The surface this nanobody covers is a mostly helical patch, with adjoining loops, on a bacterial carboxymuconolactone decarboxylase-like domain-containing protein. It mixes hydrophobic side chains with acidic and basic ones.

Target sequence: MKKYNPRLQAAIFEVVDNQMSAGDPPETKETFERLLGEGFSKEDVKKLIGQAICVEIYCIGKYREEFDRERYIRNLRNLPKEPEE

Starting nanobody: QVQLVESGGGLVQAGGSLRLSCAVSGRDFSINAYGWFRQAPGKEREFVAGILLLMGKTYVADSAKGRFTISRDNAKNSVYLQMDSLKPEDTALYYCAAGPILTERELRNPEEYDYWGQGTQVTVSS

Computed backbone of the complex, before any changes:
Amino acid sequence: MKKYNPRLQAAIFEVVDNQMSAGDPPETKETFERLLGEGFSKEDVKKLIGQAICVEIYCIGKYREEFDRERYIRNLRNLPKEPEE
Amino acid sequence: QVQLVESGGGLVQAGGSLRLSCAVSGRDFSINAYGWFRQAPGKEREFVAGILLLMGKTYVADSAKGRFTISRDNAKNSVYLQMDSLKPEDTALYYCAAGPILTERELRNPEEYDYWGQGTQVTVSS
């Protein structure tokens, strides 16, 4: 698992915010609202969504994969369960 | 360590087309974006087009919108800039760049990029 640092977290939170503002994918905002309703704090929800983003970042960089929209959405729907590659 | 090598520049008539290529070699797992920048004599380096690998989203500068298209071939580890309807104002040295970039704001900022090619010259004659 990639070590978290404050600059990476800030960029990932900006990605989450941008996805929600754009409605793309729509599942990001849906997941954000669902997890808030399950009792997670706003910050913790962004960290959870960030875990699904990190799977994509890792696979793109390490395995030279394309962004996998279906996997990303599947991982979002399964949160707070740890995202899978 | 990553190296970027641009090719495909040259002399072209106004209204013509060129396709620039950027061959990417080496590995840096943090790279999540590629950009094309250009610099004309006496001017600052400016953003032309970029691609965020997360979500596969592309962005093009207003001056090139509708005329230029960035694309990536992951299998060939290459990035391309298709330039159509070229104008004399497009004359510049074109650079490919790569960096650990996740947002459009970062993508447009040359200071965010860790790797740069040496550039390929595009000259558009009237």
């Amino acid at each position: 698992m990639k070590k978290y640092n404050p600059r990476l977290q800030a960029a990932i939170f900006e990605v989450v915010d941008n996805q929600m503002s754009a409605g793309d994918p729509p599942e990001t905002k849906e997941t954000f609202e669902r997890l808030l309703g399950e009792g997670f704090s706003k910050e913790d929800v962004k960290k959870l969504i960030g875990q699904a983003i990190c799977v994509e970042i890792y696979c793109i960089g390490k395995y030279r994969e394309e962004f996998d929209r279906e996997r990303y959405i599947r991982n979002l729907r399964n949160l707070p369960k740890e995202p899978e590659e | 360590q990553v190296q970027l090598v641009e090719s495909g520049g040259g002399l072209v008539q106004a209204g013509g087309s060129l396709r620039l290529s950027c061959a990417v070699s080496g590995r840096d797992f943090s790279i999540n974006a590629y950009g094309w920048f250009r610099q004309a004599p006496g001017k600052e380096r400016e953003f032309v087009a970029g691609i965020l690998l997360l979500m596969g989203k592309t962005y093009v500068a207003d001056s090139a919108k509708g005329r230029f298209t960035i694309s990536r071939d992951n299998a060939k580890n290459s990035v391309y800039l298709q330039m159509d309807s070229l104008k004399p104002e497009d004359t510049a040295l074109y650079y490919c760049a790569a960096g650990p970039i996740l947002t459009e704001r970062e993508l447009r900022n040359p200071e965010e990029y860790d790797y740069w090619g040496q550039g390929t010259q595009v000259t558009v004659s009237s």

All the structures and binding changes here are computed, not measured. Numbering runs sequentially along each chain, without an antibody scheme. Each round modifies the running best, initially the starting nanobody.

## Round 1: T103S

T103, in the binder's CDR3, rests against target E14. Checked T103S in silico, and it looks like a downgrade. Serine only grazes target E14 and N18. Elsewhere, binder L102 picks up target A11, while binder L54 loses target I53. Threonine's methyl group may help seat the loop, and T103 stays.

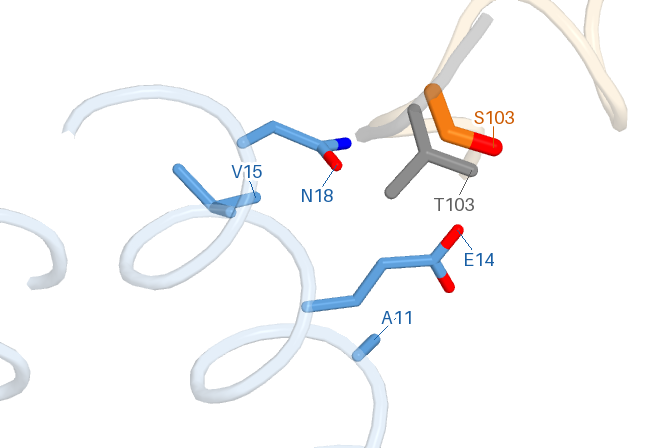
T103S, with the old side chain gray, the new one orange, and target A11, E14, V15 and N18 blue. Only one of the repeated predictions is pictured each time, with dashes for its possible hydrogen bonds; the text counts only contacts that most of the models share.

## Round 2: M55F and T103A

M55 in CDR2 lies against target D24, P25 and F67, while T103 meets target E14. It seems from the prediction that this variant binds far less strongly than the running best. No reliable pose emerges. A rigid ring at 55 or lost contact at 103 could be responsible, but I can't separate them.

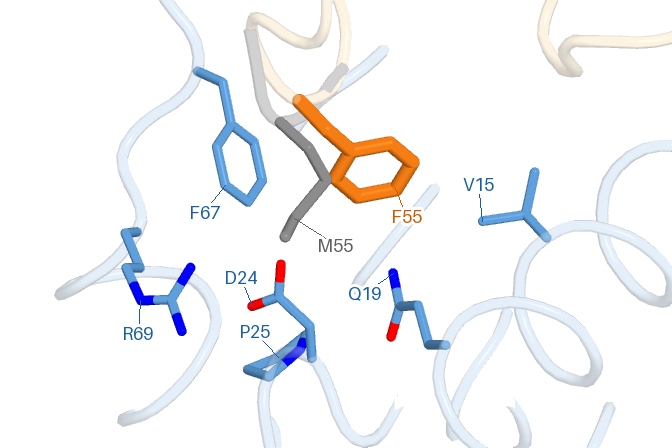
M55F beside target Q19, D24, P25 and F67.

## Round 3: G26A and N32D

In CDR1, the G26 backbone hydrogen-bonds to target R64, and N32 brushes target I57 and I60. The way I see it, the pair is a predicted loss for binding. D32 forms a salt bridge with target K2 and binder M55 gains target Q19, but A26 holds no consistent contact. The cost could be the missing hydrogen bond, a charge beside two isoleucines, or both.

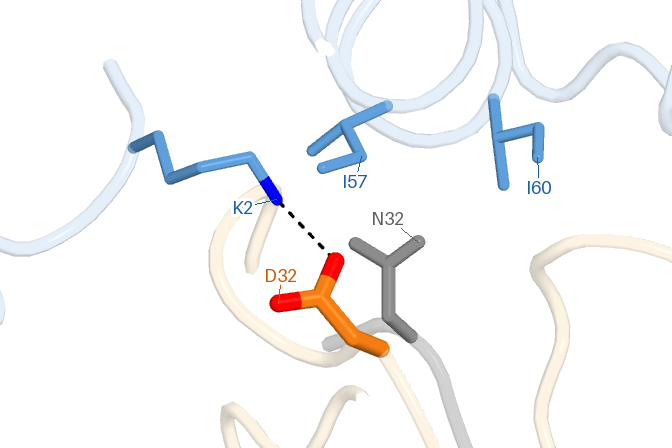
N32D with target K2, I57 and I60.

## Round 4: R27K and L53I

R27 in CDR1 hydrogen-bonds to the target's K62 backbone and sits near the similarly charged R64. L53 in CDR2 leans on target I60. The computed outcome is a large loss of binding. The variant can't be placed with confidence, so contacts don't tell us which substitution is responsible.

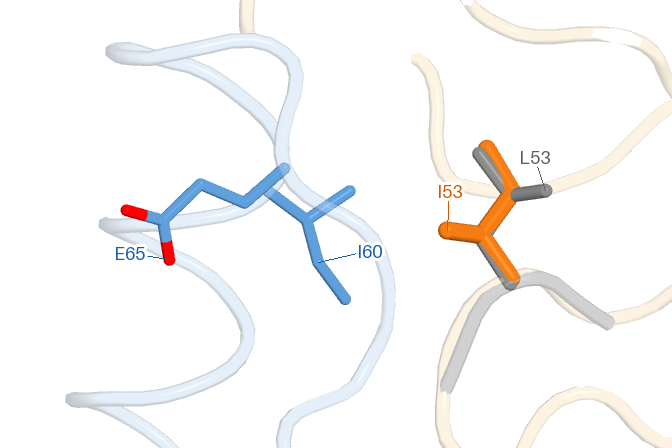
L53I with target I60 and E65.

## Round 5: L102E

L102 in CDR3 contacts target I57. Checked L102E in silico, and it looks like a major downgrade, with no dependable pose. The target is nonpolar here (L8, A11, I12, V15), so a carboxylate would probably shed water without finding a partner.

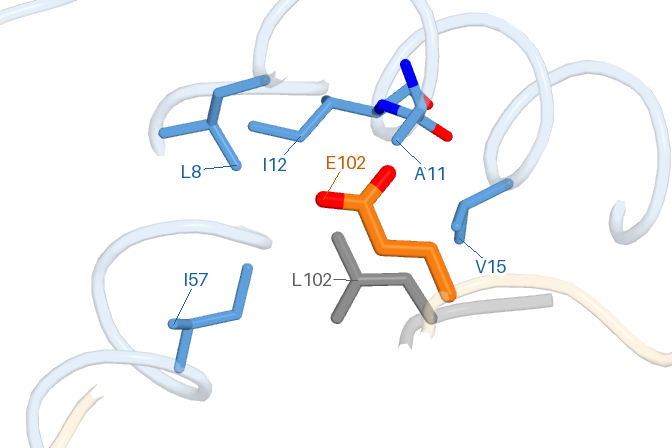
L102E laid onto the earlier design's pose, among target L8, A11, I12, V15 and I57.

## Round 6: F29D

F29 in CDR1 lies over target G61 and K62. It seems that the F29D variant binds more strongly than the running best in the model. Aspartate touches the same two residues. My inference is that an acid suits this spot, beside a lysine at a helix's C-terminal end, better than an aromatic ring does. F29D is carried forward.

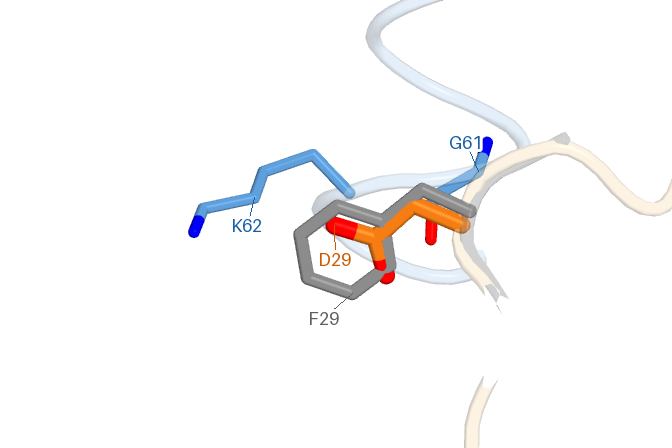
F29D next to target G61 and K62.

## Round 7: R105Y

R105 in CDR3 makes a salt bridge with target E14. As I read the prediction, R105Y is a loss for binding. Tyrosine hardly reaches E14, and a neutral ring presumably can't make up for the charge pair. R105 stays.

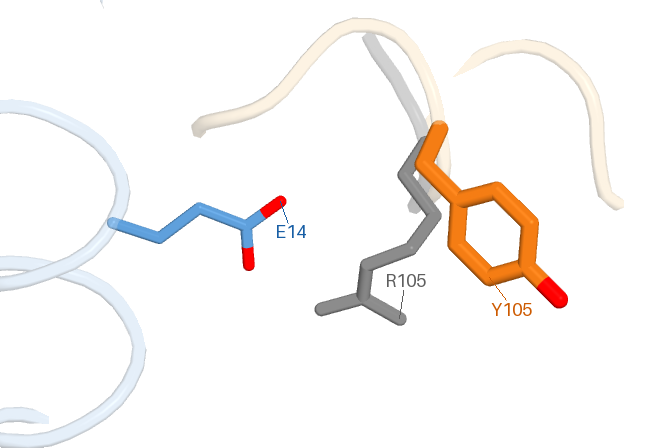
R105Y with target E14.

## Round 8: L54N

In the running best, CDR2's L54 sits against target V15 and F67. The predicted outcome of L54N is a loss of binding. Asparagine only skims target V15, I57, I60 and F67. Binder N32 gains packing against target I57 and a hydrogen bond to its backbone, apparently too little to repay the lost hydrophobic contact.

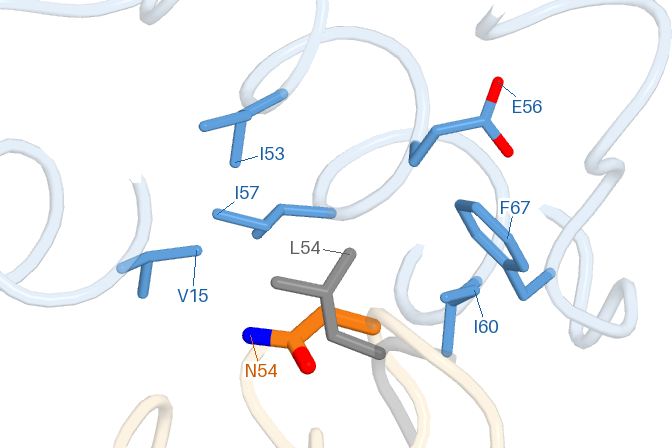
L54N among target V15, I57, I60 and F67.

## Round 9: L102T

Binder L102, the partner of target I57, now becomes threonine. Checked in silico, this looks like a severe downgrade. T102 still contacts I57, so the contacts alone don't explain the drop. Together with L102E, it suggests that this site needs a sizeable, fully nonpolar side chain.

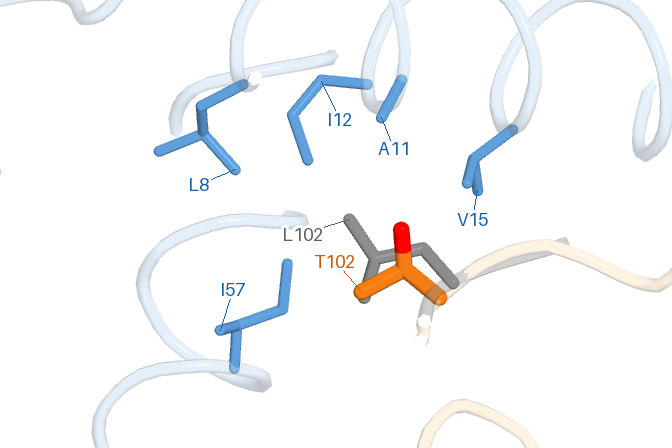
L102T among target L8, A11, I12, V15 and I57.

## Round 10: L54I

Binder L54, against target V15 and F67, is swapped for its isomer. The L54I variant seems, by prediction, to bind about as strongly as the running best. Isoleucine keeps F67 and trades V15 for target E56 and I57, plausibly an even exchange at a site that tolerates different hydrophobic shapes. The substitution isn't kept.

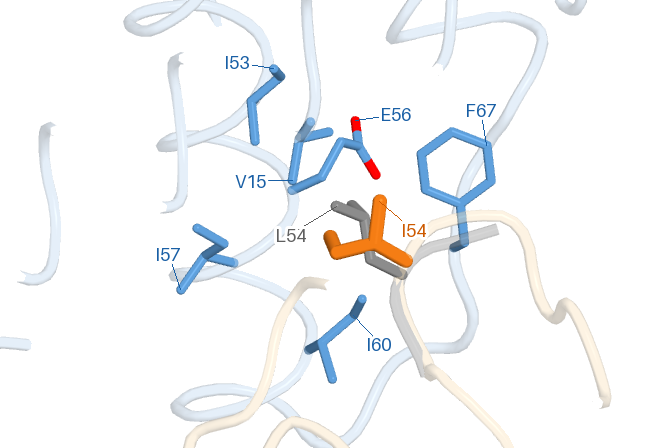
L54I with target V15, E56, I57 and F67.

## Round 11: L54M and G56N

Binder L54 again starts on target V15 and F67, while nearby G56 in CDR2 has no lasting target contact. The way I see it, the pair is a predicted gain for binding. M54 contacts target I53, E56, F67 and Y72, and N56 just brushes F67. Methionine's flexible reach may fit this site better, but neither substitution is tested alone, so neither gets sole credit. Both join the running best.

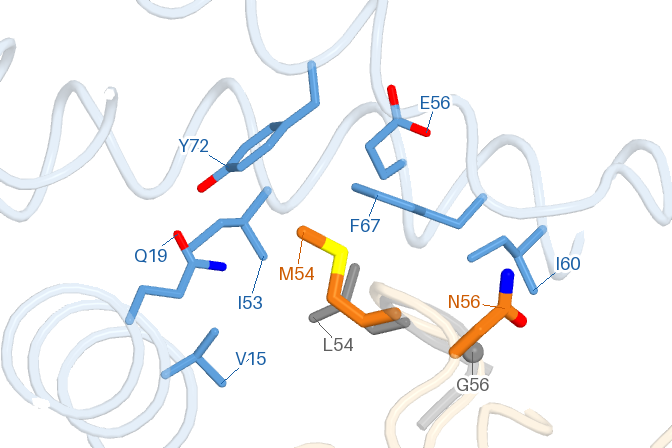
L54M and G56N with target V15, I53, E56, F67 and Y72.

## Round 12: M55E

Binder M55 now touches target Q19, D24, P25 and F67. The modelled outcome of M55E is weaker binding. Glutamate hydrogen-bonds to Q19 and still lies against Q19 and F67, but no longer against D24 or P25. Binder K57 also loses its salt bridge to D24, and binder M54 loses target Y72. Repulsion from D24 is a likely cause.

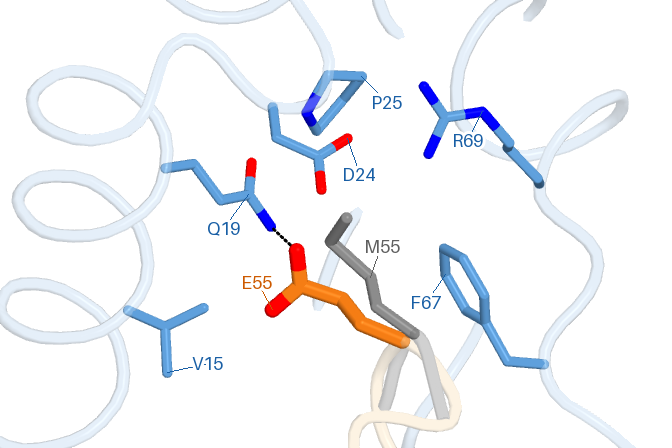
M55E beside target Q19, D24, P25 and F67.

## Round 13: L53I

Binder L53, resting on target I60, changes by itself this time. Checked L53I in silico, and it looks like a big downgrade, again without a trustworthy pose. That could be enough to explain round 4, leaving R27K unresolved. Hydrophobicity is conserved, so I suspect shape: isoleucine branches closer to the backbone.

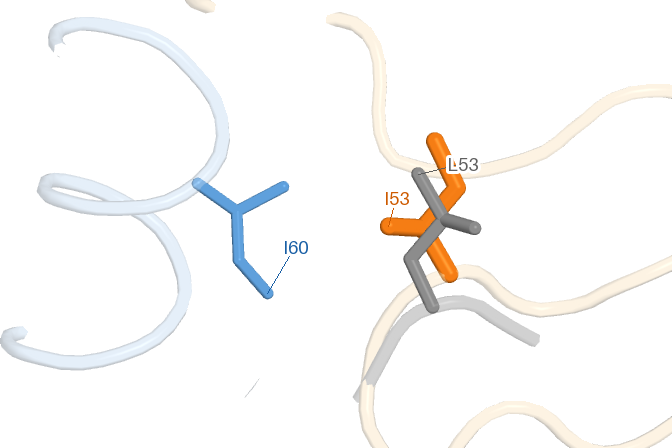
L53I with target I60.

## Round 14: L53E

The same leucine on target I60 becomes an acid. It seems that L53E binds far less strongly than the running best, going by the calculation. E53 keeps I60 and forms a salt bridge with target R64, but R64 changes binder partners. It leaves G26 and R27, hydrogen-bonds to the I31 backbone, and ends up near the positive R72. That rearrangement may cost more than the bridge earns.

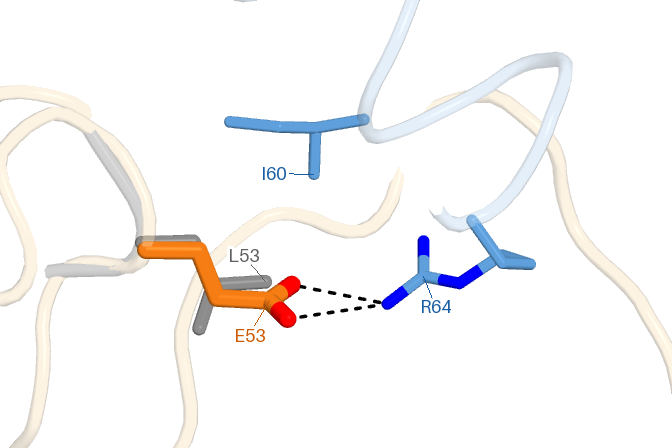
L53E with target I60 and R64.

## Round 15: N32W

Binder N32 makes only glancing contact with target I57 and I60. To my eye, N32W is a computed gain for binding. Tryptophan presses against target L8 and I57 and hydrogen-bonds to the I57 backbone, though binder D29 loses target G61. The indole probably fills underused hydrophobic space while offering a hydrogen-bond donor. N32W is carried forward.

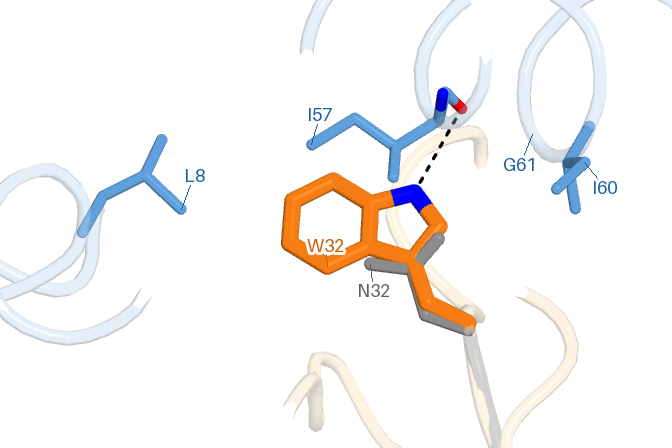
N32W among target L8, I57, I60 and G61.

## Round 16: D29F and M55G

Binder D29 now lies against target K62 and forms a salt bridge with it, while M55 covers target D24, P25 and F67. The predicted outcome is a large loss of binding, and no convincing pose is found. Undoing round 6 and deleting the methionine side chain could each hurt, but their shares are unknown. Neither is kept.

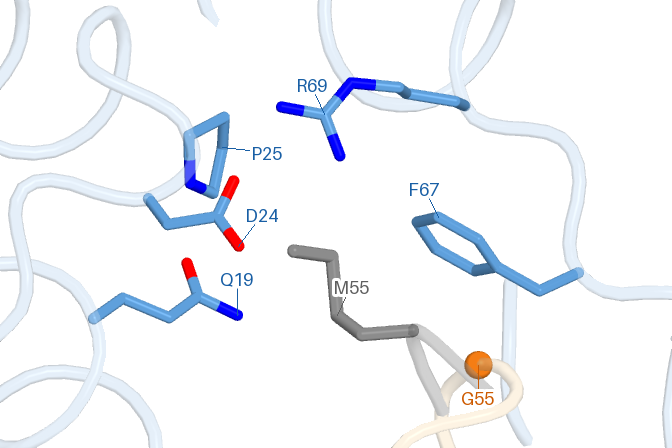
M55G laid onto the earlier design's pose, near target D24, P25 and F67.

## What the predictions favor

The overall best is the round 15 design, carrying F29D, N32W, L54M and G56N. It has a confidently modelled interface and is predicted to bind far better than the start.

Final nanobody: QVQLVESGGGLVQAGGSLRLSCAVSGRDDSIWAYGWFRQAPGKEREFVAGILLMMNKTYVADSAKGRFTISRDNAKNSVYLQMDSLKPEDTALYYCAAGPILTERELRNPEEYDYWGQGTQVTVSS

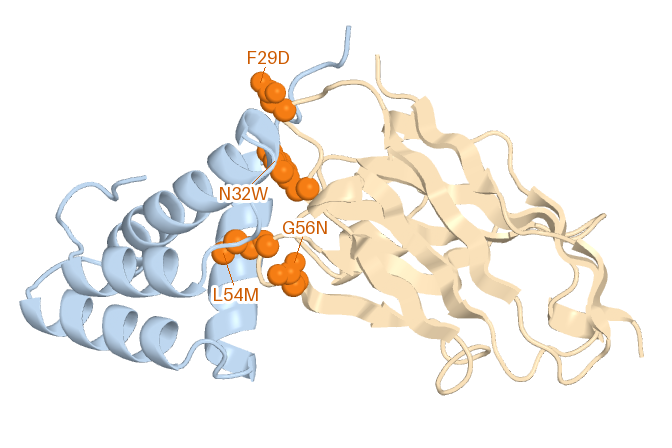
The whole final complex, with the target pale blue, the binder pale orange, and side chains that differ from the start as orange spheres.

The predictions favor a well-fitted hydrophobic center: binder L53 on target I60, L102 on target I57, and tryptophan at 32 reaching target L8 and I57. Binder position 54 accepts several nonpolar shapes, with methionine doing best when paired with N56. Methionine also remains the choice at 55, over target D24, P25 and F67.

Around that center, they favor complementary charges, with binder D29 by target K62 and R105 by target E14. They also favor keeping T103, and the best design retains the hydrogen bond from binder G26 to target R64.

For predicted binding, avoid polar replacements at 54 and 102, acids at 53 and 55, and even the conservative-looking isoleucine at 53. Be wary, too, of a new salt bridge or hydrogen bond that comes at the expense of existing contacts.